User: The target is methylated-DNA--[protein]-cysteine S-methyltransferase from Eubacteriales.

Target sequence: MISNYFDKNKTYYIHHFETPFGEMTAAADDDALVYLHFGHQNIFGSKKEINHIIDKTLKQLNEYFNGERKEFDIPLKVKAKEFQNMALEEIKNIKYGETCTYGEIAEKLGNKTYSRGVGATCRGNTIAIIIPCHRVVMLNEKGYYNYSGGNEVKKSLLELEEKYANN

Starting binder: MLSEDEKIRRRLIKAVIRIMKEWGIKTEEEAEEFAGQQAFFLKRGIVPDEEDLDIDEDELDDYLDNIDVDEFKKELLEEYKKILNQ

Predicted complex (target, then binder):
């Protein structure tokens, strides 16, 4: 199996835009969002153009950043292996303003020892925010969230959600 | 004697080169762009042809957690430029 994330025979549309949390890149085919993440990324052979999927994504992201949207209605395409898909489905169940630990997700998948695999799944998440890996956290020895590794965006997203969770 | 990290890096570079050939990368500008894309995904643990690499999953994850993507890109582009000049 080739783990290329994009199909060389498909047309992809790509758009780079600023958010309160930094620059993001969105990419879509004609039917679904295939990439959304922080940073400036290019996709080889893509068209720098906002299609109807990207347009919808931008509008919903703006509502989310303003505290007005708690759930997304965007068709997604994710290329992932079986374990990763199972983990992403459990992660999608984490509600706005709530969190789970990596161990709690792993236990839902059948074994707490899967927590490393859950971590790898979150690192490989290509649809940031909409698939809410930022809601999967590590607790320190005092039971507080650990934002190790300079994950300032994750902290900021959780703070945004905490601010608006009761609205 | 190759370190475990160097063995992993060489296998990853070979896999990306194969993909670059399949995608018809023909210029240095195209190679630079494609290499940047692959390095970004490697940093996130997205690995081309992982099943074909025959690398222990924990060792691969450790390597990727500490990958120097700039050095990876540099070596990849050096190897691919040799192919473009053949």
């Amino acid at each position: 199996m080739i783990s290329n994330y994009f199909d060389k025979n498909k047309t992809y549309y790509i758009h780079h835009f600023e958010t309160p949390f930094g620059e993001m890149t969105a990419a879509a085919d004609d039917d679904a969002l295939v990439y959304l993440h922080f940073g400036h990324q290019n996709i080889f052979g893509s068209k720098k153009e906002i299609n109807h999927i990207i347009d919808k994504t931008l509008k919903q992201l703006n509502e989310y950043f303003n505290g007005e949207r708690k759930e997304f209605d965007i068709p997604l395409k994710v290329k992932a292996k079986e374990f990763q898909n199972m983990a992403l489905e459990e992660i999608k169940n984490i509600k706005y303003g709530e969190t789970c630990t990596y161990g709690e997700i792993a236990e839902k998948l059948g074994n707490k020892t899967y927590s490393r695999g859950v971590g790898a799944t979150c690192r490989g998440n290509t649809i940031a925010i909409i698939i809410p890996c930022h809601r999967v956290v590590m607790l320190n020895e005092k039971g507080y969230y650990n934002y190790s590794g300079g994950n300032e965006v994750k902290k900021s997203l959780l703070e945004l959600e905490e601010k608006y969770a009761n609205n | 004697m190759l370190s475990e990290d160097e063995k992993i890096r060489r296998r990853l570079i070979k896999a990306v080169i194969r993909i670059m050939k399949e995608w018809g990368i023909k210029t240095e500008e195209e190679a630079e762009e494609f290499a940047g894309q692959q390095a970004f995904f490697l940093k996130r643990g997205i690995v081309p042809d992982e099943e074909d690499l025959d690398i222990d999953e924990d060792e691969l994850d450790d390597y990727l957690d500490n990958i120097d993507v700039d050095e990876f890109k540099k070596e990849l582009l050096e190897e691919y430029k040799k192919i473009l000049n053949q």

Advisor: All structures and binding effects here are computed, not measured.

User: What do D58->W and D62->W do in the binder's third helix?

Advisor: Both aspartates form salt bridges with target R116. Predicted binding is essentially unchanged. The tryptophans lie against R116, and binder D65 gains a salt bridge to it, which may offset the lost pairs. The starting binder remains the baseline.

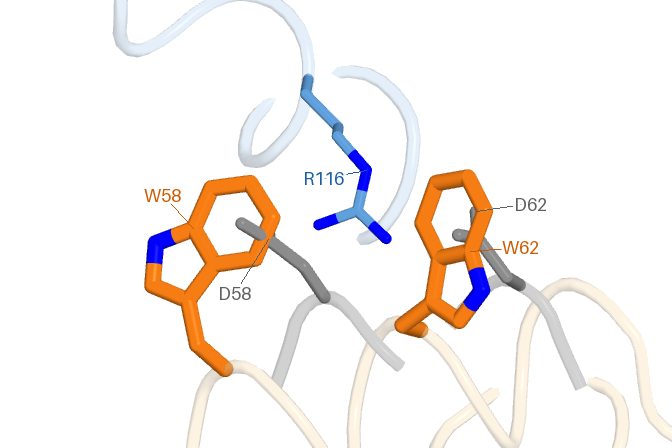
D58->W and D62->W beside target R116, with old side chains gray, new ones orange and target residues blue. Throughout, dashed lines are the polar contacts of just the one model drawn; some don't hold up in repeat predictions, and the text doesn't count them.

User: What about I25->V and D61->M?

Advisor: Loop residue I25 touches target F44, while D61 in helix 3 pairs with target R116. The design is superior by the score and becomes the baseline. V25 keeps its contact, and M61 rests against R116. Methionine may suit the arginine's hydrocarbon stem, though either change could be responsible.

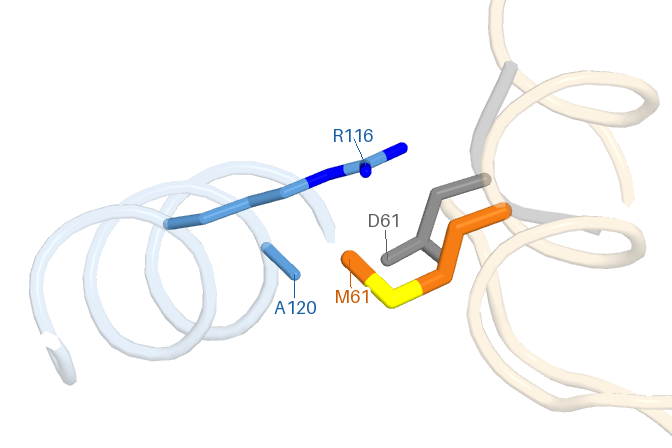
D61->M near target R116 and A120.

User: And I19->Q with G36->N?

Advisor: I19 in helix 1 touches target S3; G36 in helix 2 has no lasting target contact. The pair is predicted to improve binding greatly, and both changes carry forward. Q19 only grazes target N4 and N36 finds no steady partner, but binder Q38 and F41 now engage N4, and binder I46 reaches S3. The benefit may be indirect, through a better fit to the target's N-terminal segment.

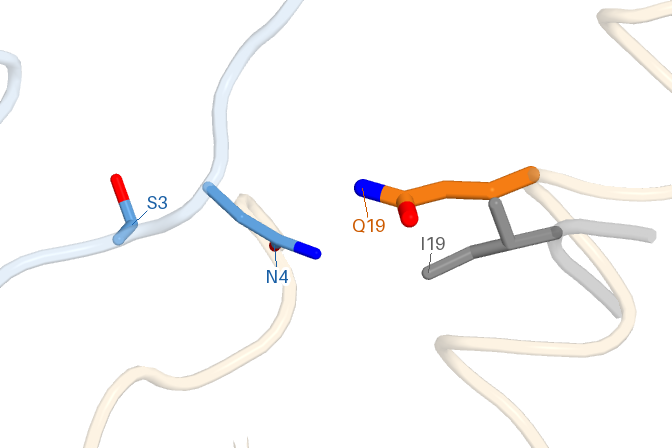
I19->Q beside target S3 and N4.

User: How do Q37->L and L60->Y fare?

Advisor: Q37 in helix 2 hydrogen-bonds to the backbone of target F44, and L60 in helix 3 touches target M1. This design is far inferior by the score. The binder shifts, with L37 against target I2, F6, Q41 and I43, and Y60 disengaged. Leucine's side chain cannot hydrogen-bond, so the binder may lose a positioning anchor.

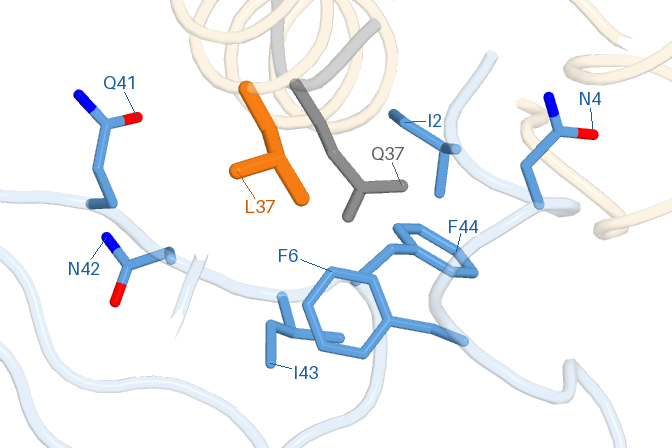
Q37->L among target I2, F6, Q41, I43 and F44.

User: What happens with R44->F and M61->A?

Advisor: Binder R44 in helix 2 hydrogen-bonds to target Y35, H37 and the backbones of R123 and N125. M61 touches target M1, R116 and A120. Predicted binding is severely impaired. In a shifted pose, the phenylalanine occupies arginine's site without those bonds, and A61 falls out of contact. Both losses plausibly matter.

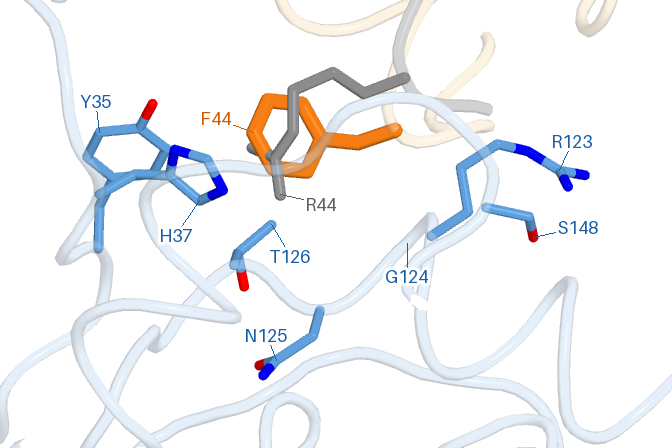
R44->F near target Y35, H37, R123 and N125.

User: And Q38->Y with D49->Q?

Advisor: Q38 in helix 2 hydrogen-bonds to target N4; loop residue D49 touches target Y5 and forms a salt bridge with target K79. The result is inferior by the score. Y38 still bonds to N4, whereas neutral Q49 merely touches K79, suggesting a cost from the lost charge pair.

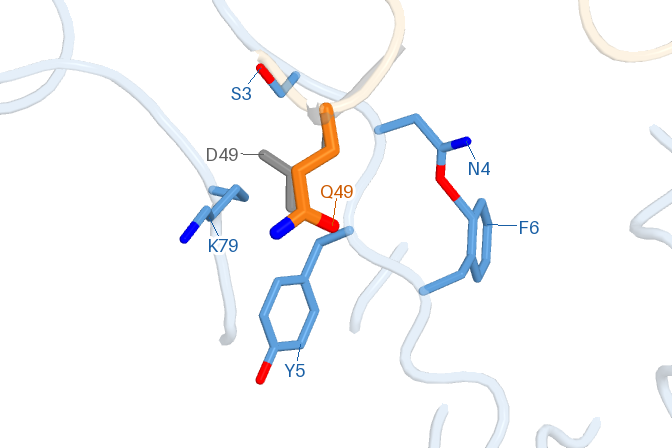
D49->Q beside target Y5 and K79.

User: What do E22->Y and L60->R do?

Advisor: E22 in helix 1 rests against target K8, and L60 against target M1. Together the changes are predicted to impair binding. Y22 keeps that contact and adds a backbone hydrogen bond, but R60 leaves M1 and the binder moves. A charged side chain may be a poor partner for methionine.

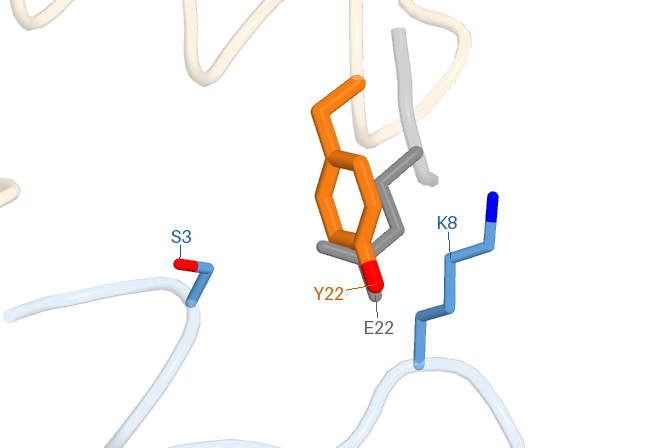
E22->Y near target S3 and K8.

User: How about Q38->A and K43->Q in helix 2?

Advisor: Q38 bonds to target N4, while K43 has no consistent target partner. By the score, this design is much inferior. A38 loses contact, Q43 just brushes target R123, and binder F41 and V47 also release N4. Alanine's inability to replace the hydrogen bond may loosen this whole patch.

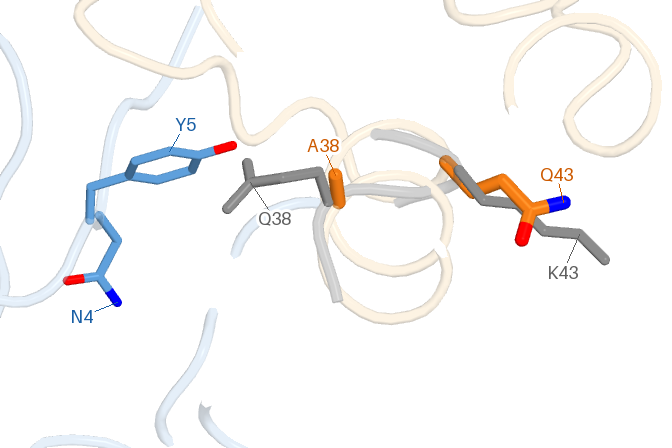
Q38->A and K43->Q, with target N4 and Y5.

User: What about R44->H and L64->V?

Advisor: R44 makes its hydrogen bonds around target H37, and L64 in helix 3 skims target M1. The pair is predicted to impair binding. V64 settles against M1. H44 touches H37 and bonds backbone to backbone with target G124, but is probably too short to reproduce arginine's network.

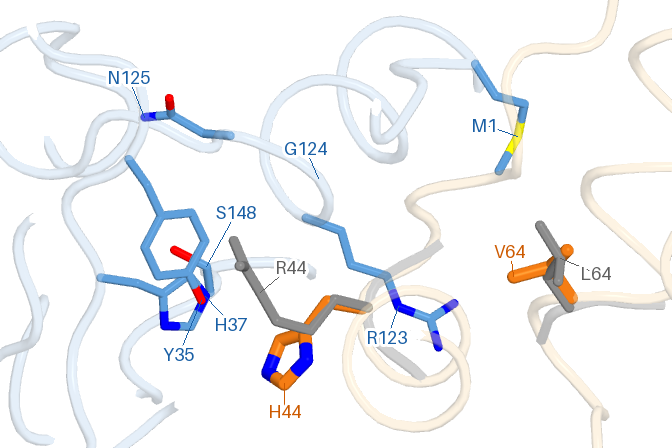
R44->H and L64->V, with target M1, Y35, H37 and G124.

User: And F41->T with D62->E?

Advisor: F41 in helix 2 nestles against target N4, F6 and Y35; D62 pairs with target R116. The design is far inferior by the score, and its placement is too uncertain to read contacts from. Since glutamate keeps the charge, losing the aromatic ring is the likelier cause.

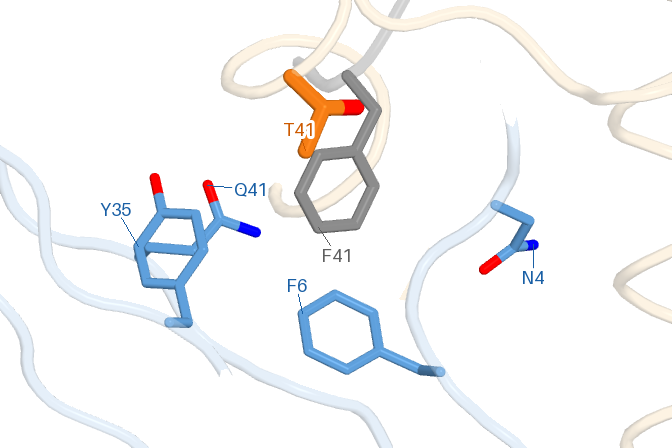
F41->T, with target N4, F6, Y35 and Q41.

User: What do F41->H and E57->R give?

Advisor: F41 fills that same site. E57 in helix 3 bonds to the backbone of target M1 and pairs with target K81. Binding is predicted to be greatly impaired, and no reliable pose emerges. A more polar ring, repulsion from K81, or both could be responsible.

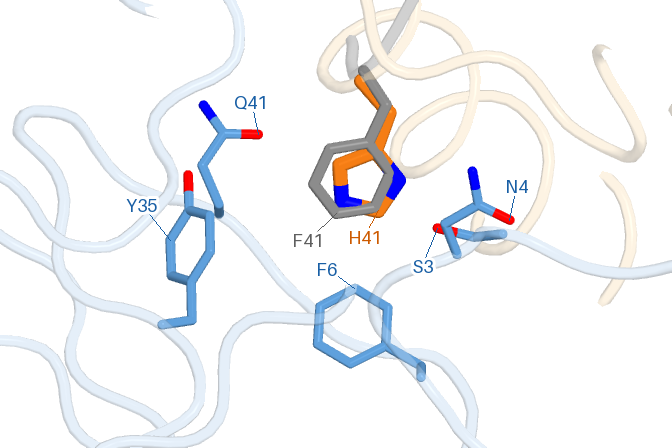
F41->H, with target N4, F6 and Y35.

User: How do F40->L and D65->E fare?

Advisor: F40 in helix 2 touches target Q41, and D65 in helix 3 forms salt bridges with target R116 and R123. These changes are predicted to improve binding, and both join the baseline. L40 still touches Q41, E65 keeps only the R116 bridge, and binder Q37 gains contacts with target Q41, I43 and F44. Helix 2 may sit more snugly, though neither change can be credited alone.

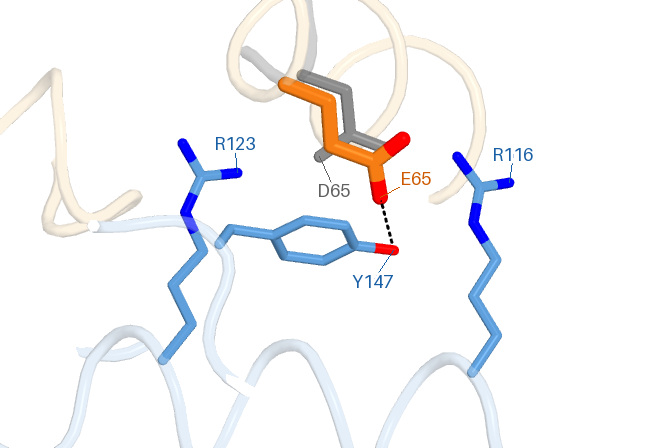
D65->E near target R116, R123 and Y147.

User: What about E30->M and L60->S?

Advisor: E30 in helix 2 lies against target F44, and L60 against target M1. This design is inferior by the score. Both replacements keep those partners, but binder M61 loses M1, and binder R44 loses its bonds to target Y35 and N125. Small, polar serine may cover M1 less well.

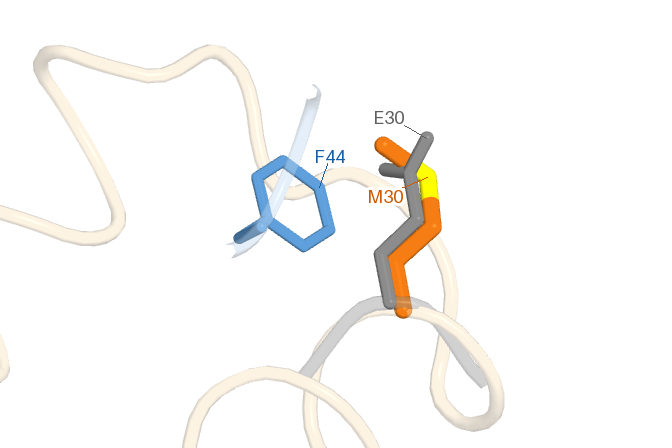
E30->M beside target F44.

User: And F41->H with E57->F?

Advisor: F41 contacts target N4, F6, Y35 and Q41, while E57 now only grazes target M1, K81 and Q84. Predicted binding is sharply impaired. H41 retains just N4 and F6, and F57 touches target M1 and G117. Every F41 replacement accompanies a large drop, suggesting that its nonpolar ring matters, although none is tested alone.

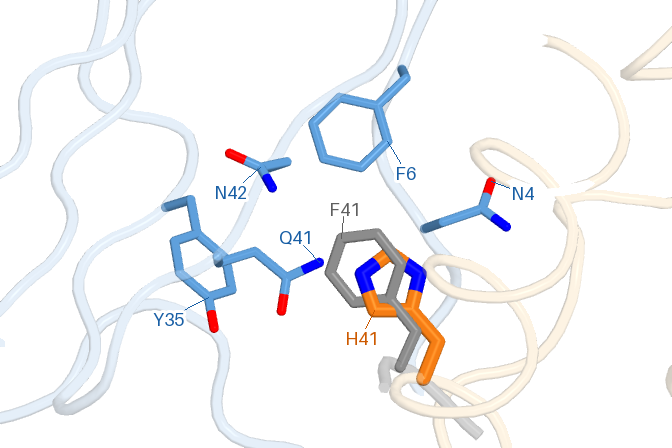
F41->H among target N4, F6, Y35 and Q41.

User: What happens with L40->K and I46->V?

Advisor: L40 touches target Q41, and loop residue I46 touches target S3, N4, G124 and T126. The design is about level by the score, so the baseline stays. K40 bonds to the backbone of target H40, perhaps replacing the lost packing, and the similarly branched V46 keeps all of isoleucine's partners.

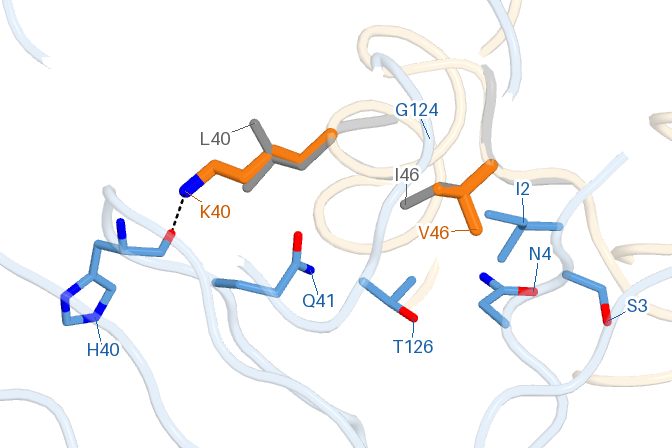
L40->K and I46->V, with target S3, N4, H40, Q41, G124 and T126.

User: How about Q37->V and V47->T?

Advisor: Q37 engages target Q41, I43 and F44. Loop residue V47 touches target M1 and S3 and pairs its backbone with target I2 and N4. The changes are predicted to impair binding heavily. The binder shifts, leaving V37 against I2 and T47 with only a backbone bond to N4. Losing glutamine's side-chain hydrogen bond and making position 47 polar may both contribute.

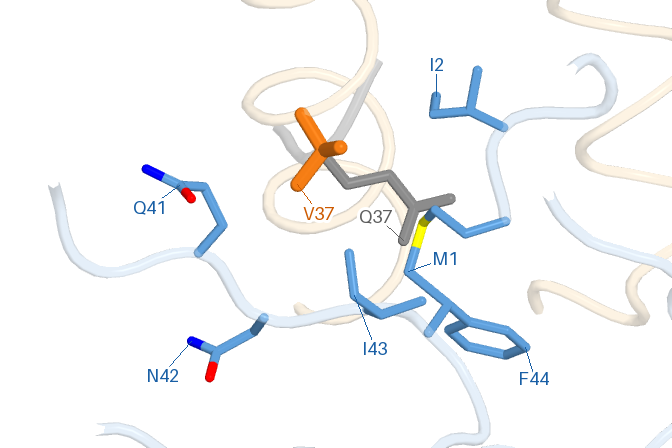
Q37->V near target I2, Q41, I43 and F44.

User: Which design is best overall?

Advisor: The one carrying I19->Q, I25->V, G36->N, F40->L, D61->M and D65->E. It is far superior to the start by the score, and its interface is confidently modelled.

Final sequence: MLSEDEKIRRRLIKAVIRQMKEWGVKTEEEAEEFANQQALFLKRGIVPDEEDLDIDEDELMDYLENIDVDEFKKELLEEYKKILNQ

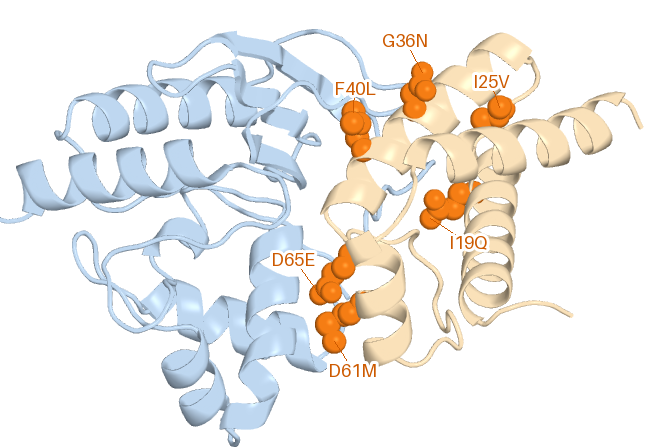
The final complex, with the target pale blue, the binder pale orange and side chains differing from the start as orange spheres.

User: What does this target want from a binder?

Advisor: The predictions favor a second helix with phenylalanine at 41 against target F6 and Y35, and a long arginine at 44 bonding to target Y35, H37 and nearby backbone. Binder glutamines at 37 and 38 supply hydrogen bonds to the target's F44 backbone and N4. Binder W23, V25 and F34 surround target F44, while nonpolar I46, V47, L60 and M61 hold the target's N-terminal segment. Acidic binder residues meet target K79 from position 49 and target R116 from 62 and 65.

Binder positions 40, 46, 58 and 62 appear to tolerate some variation. Because every change comes paired, single-position lessons are inferences, but the predictions argue against replacing F41 or R44, removing side-chain hydrogen bonding at 37 or 38, neutralizing D49, or putting polar residues at 47 or 60.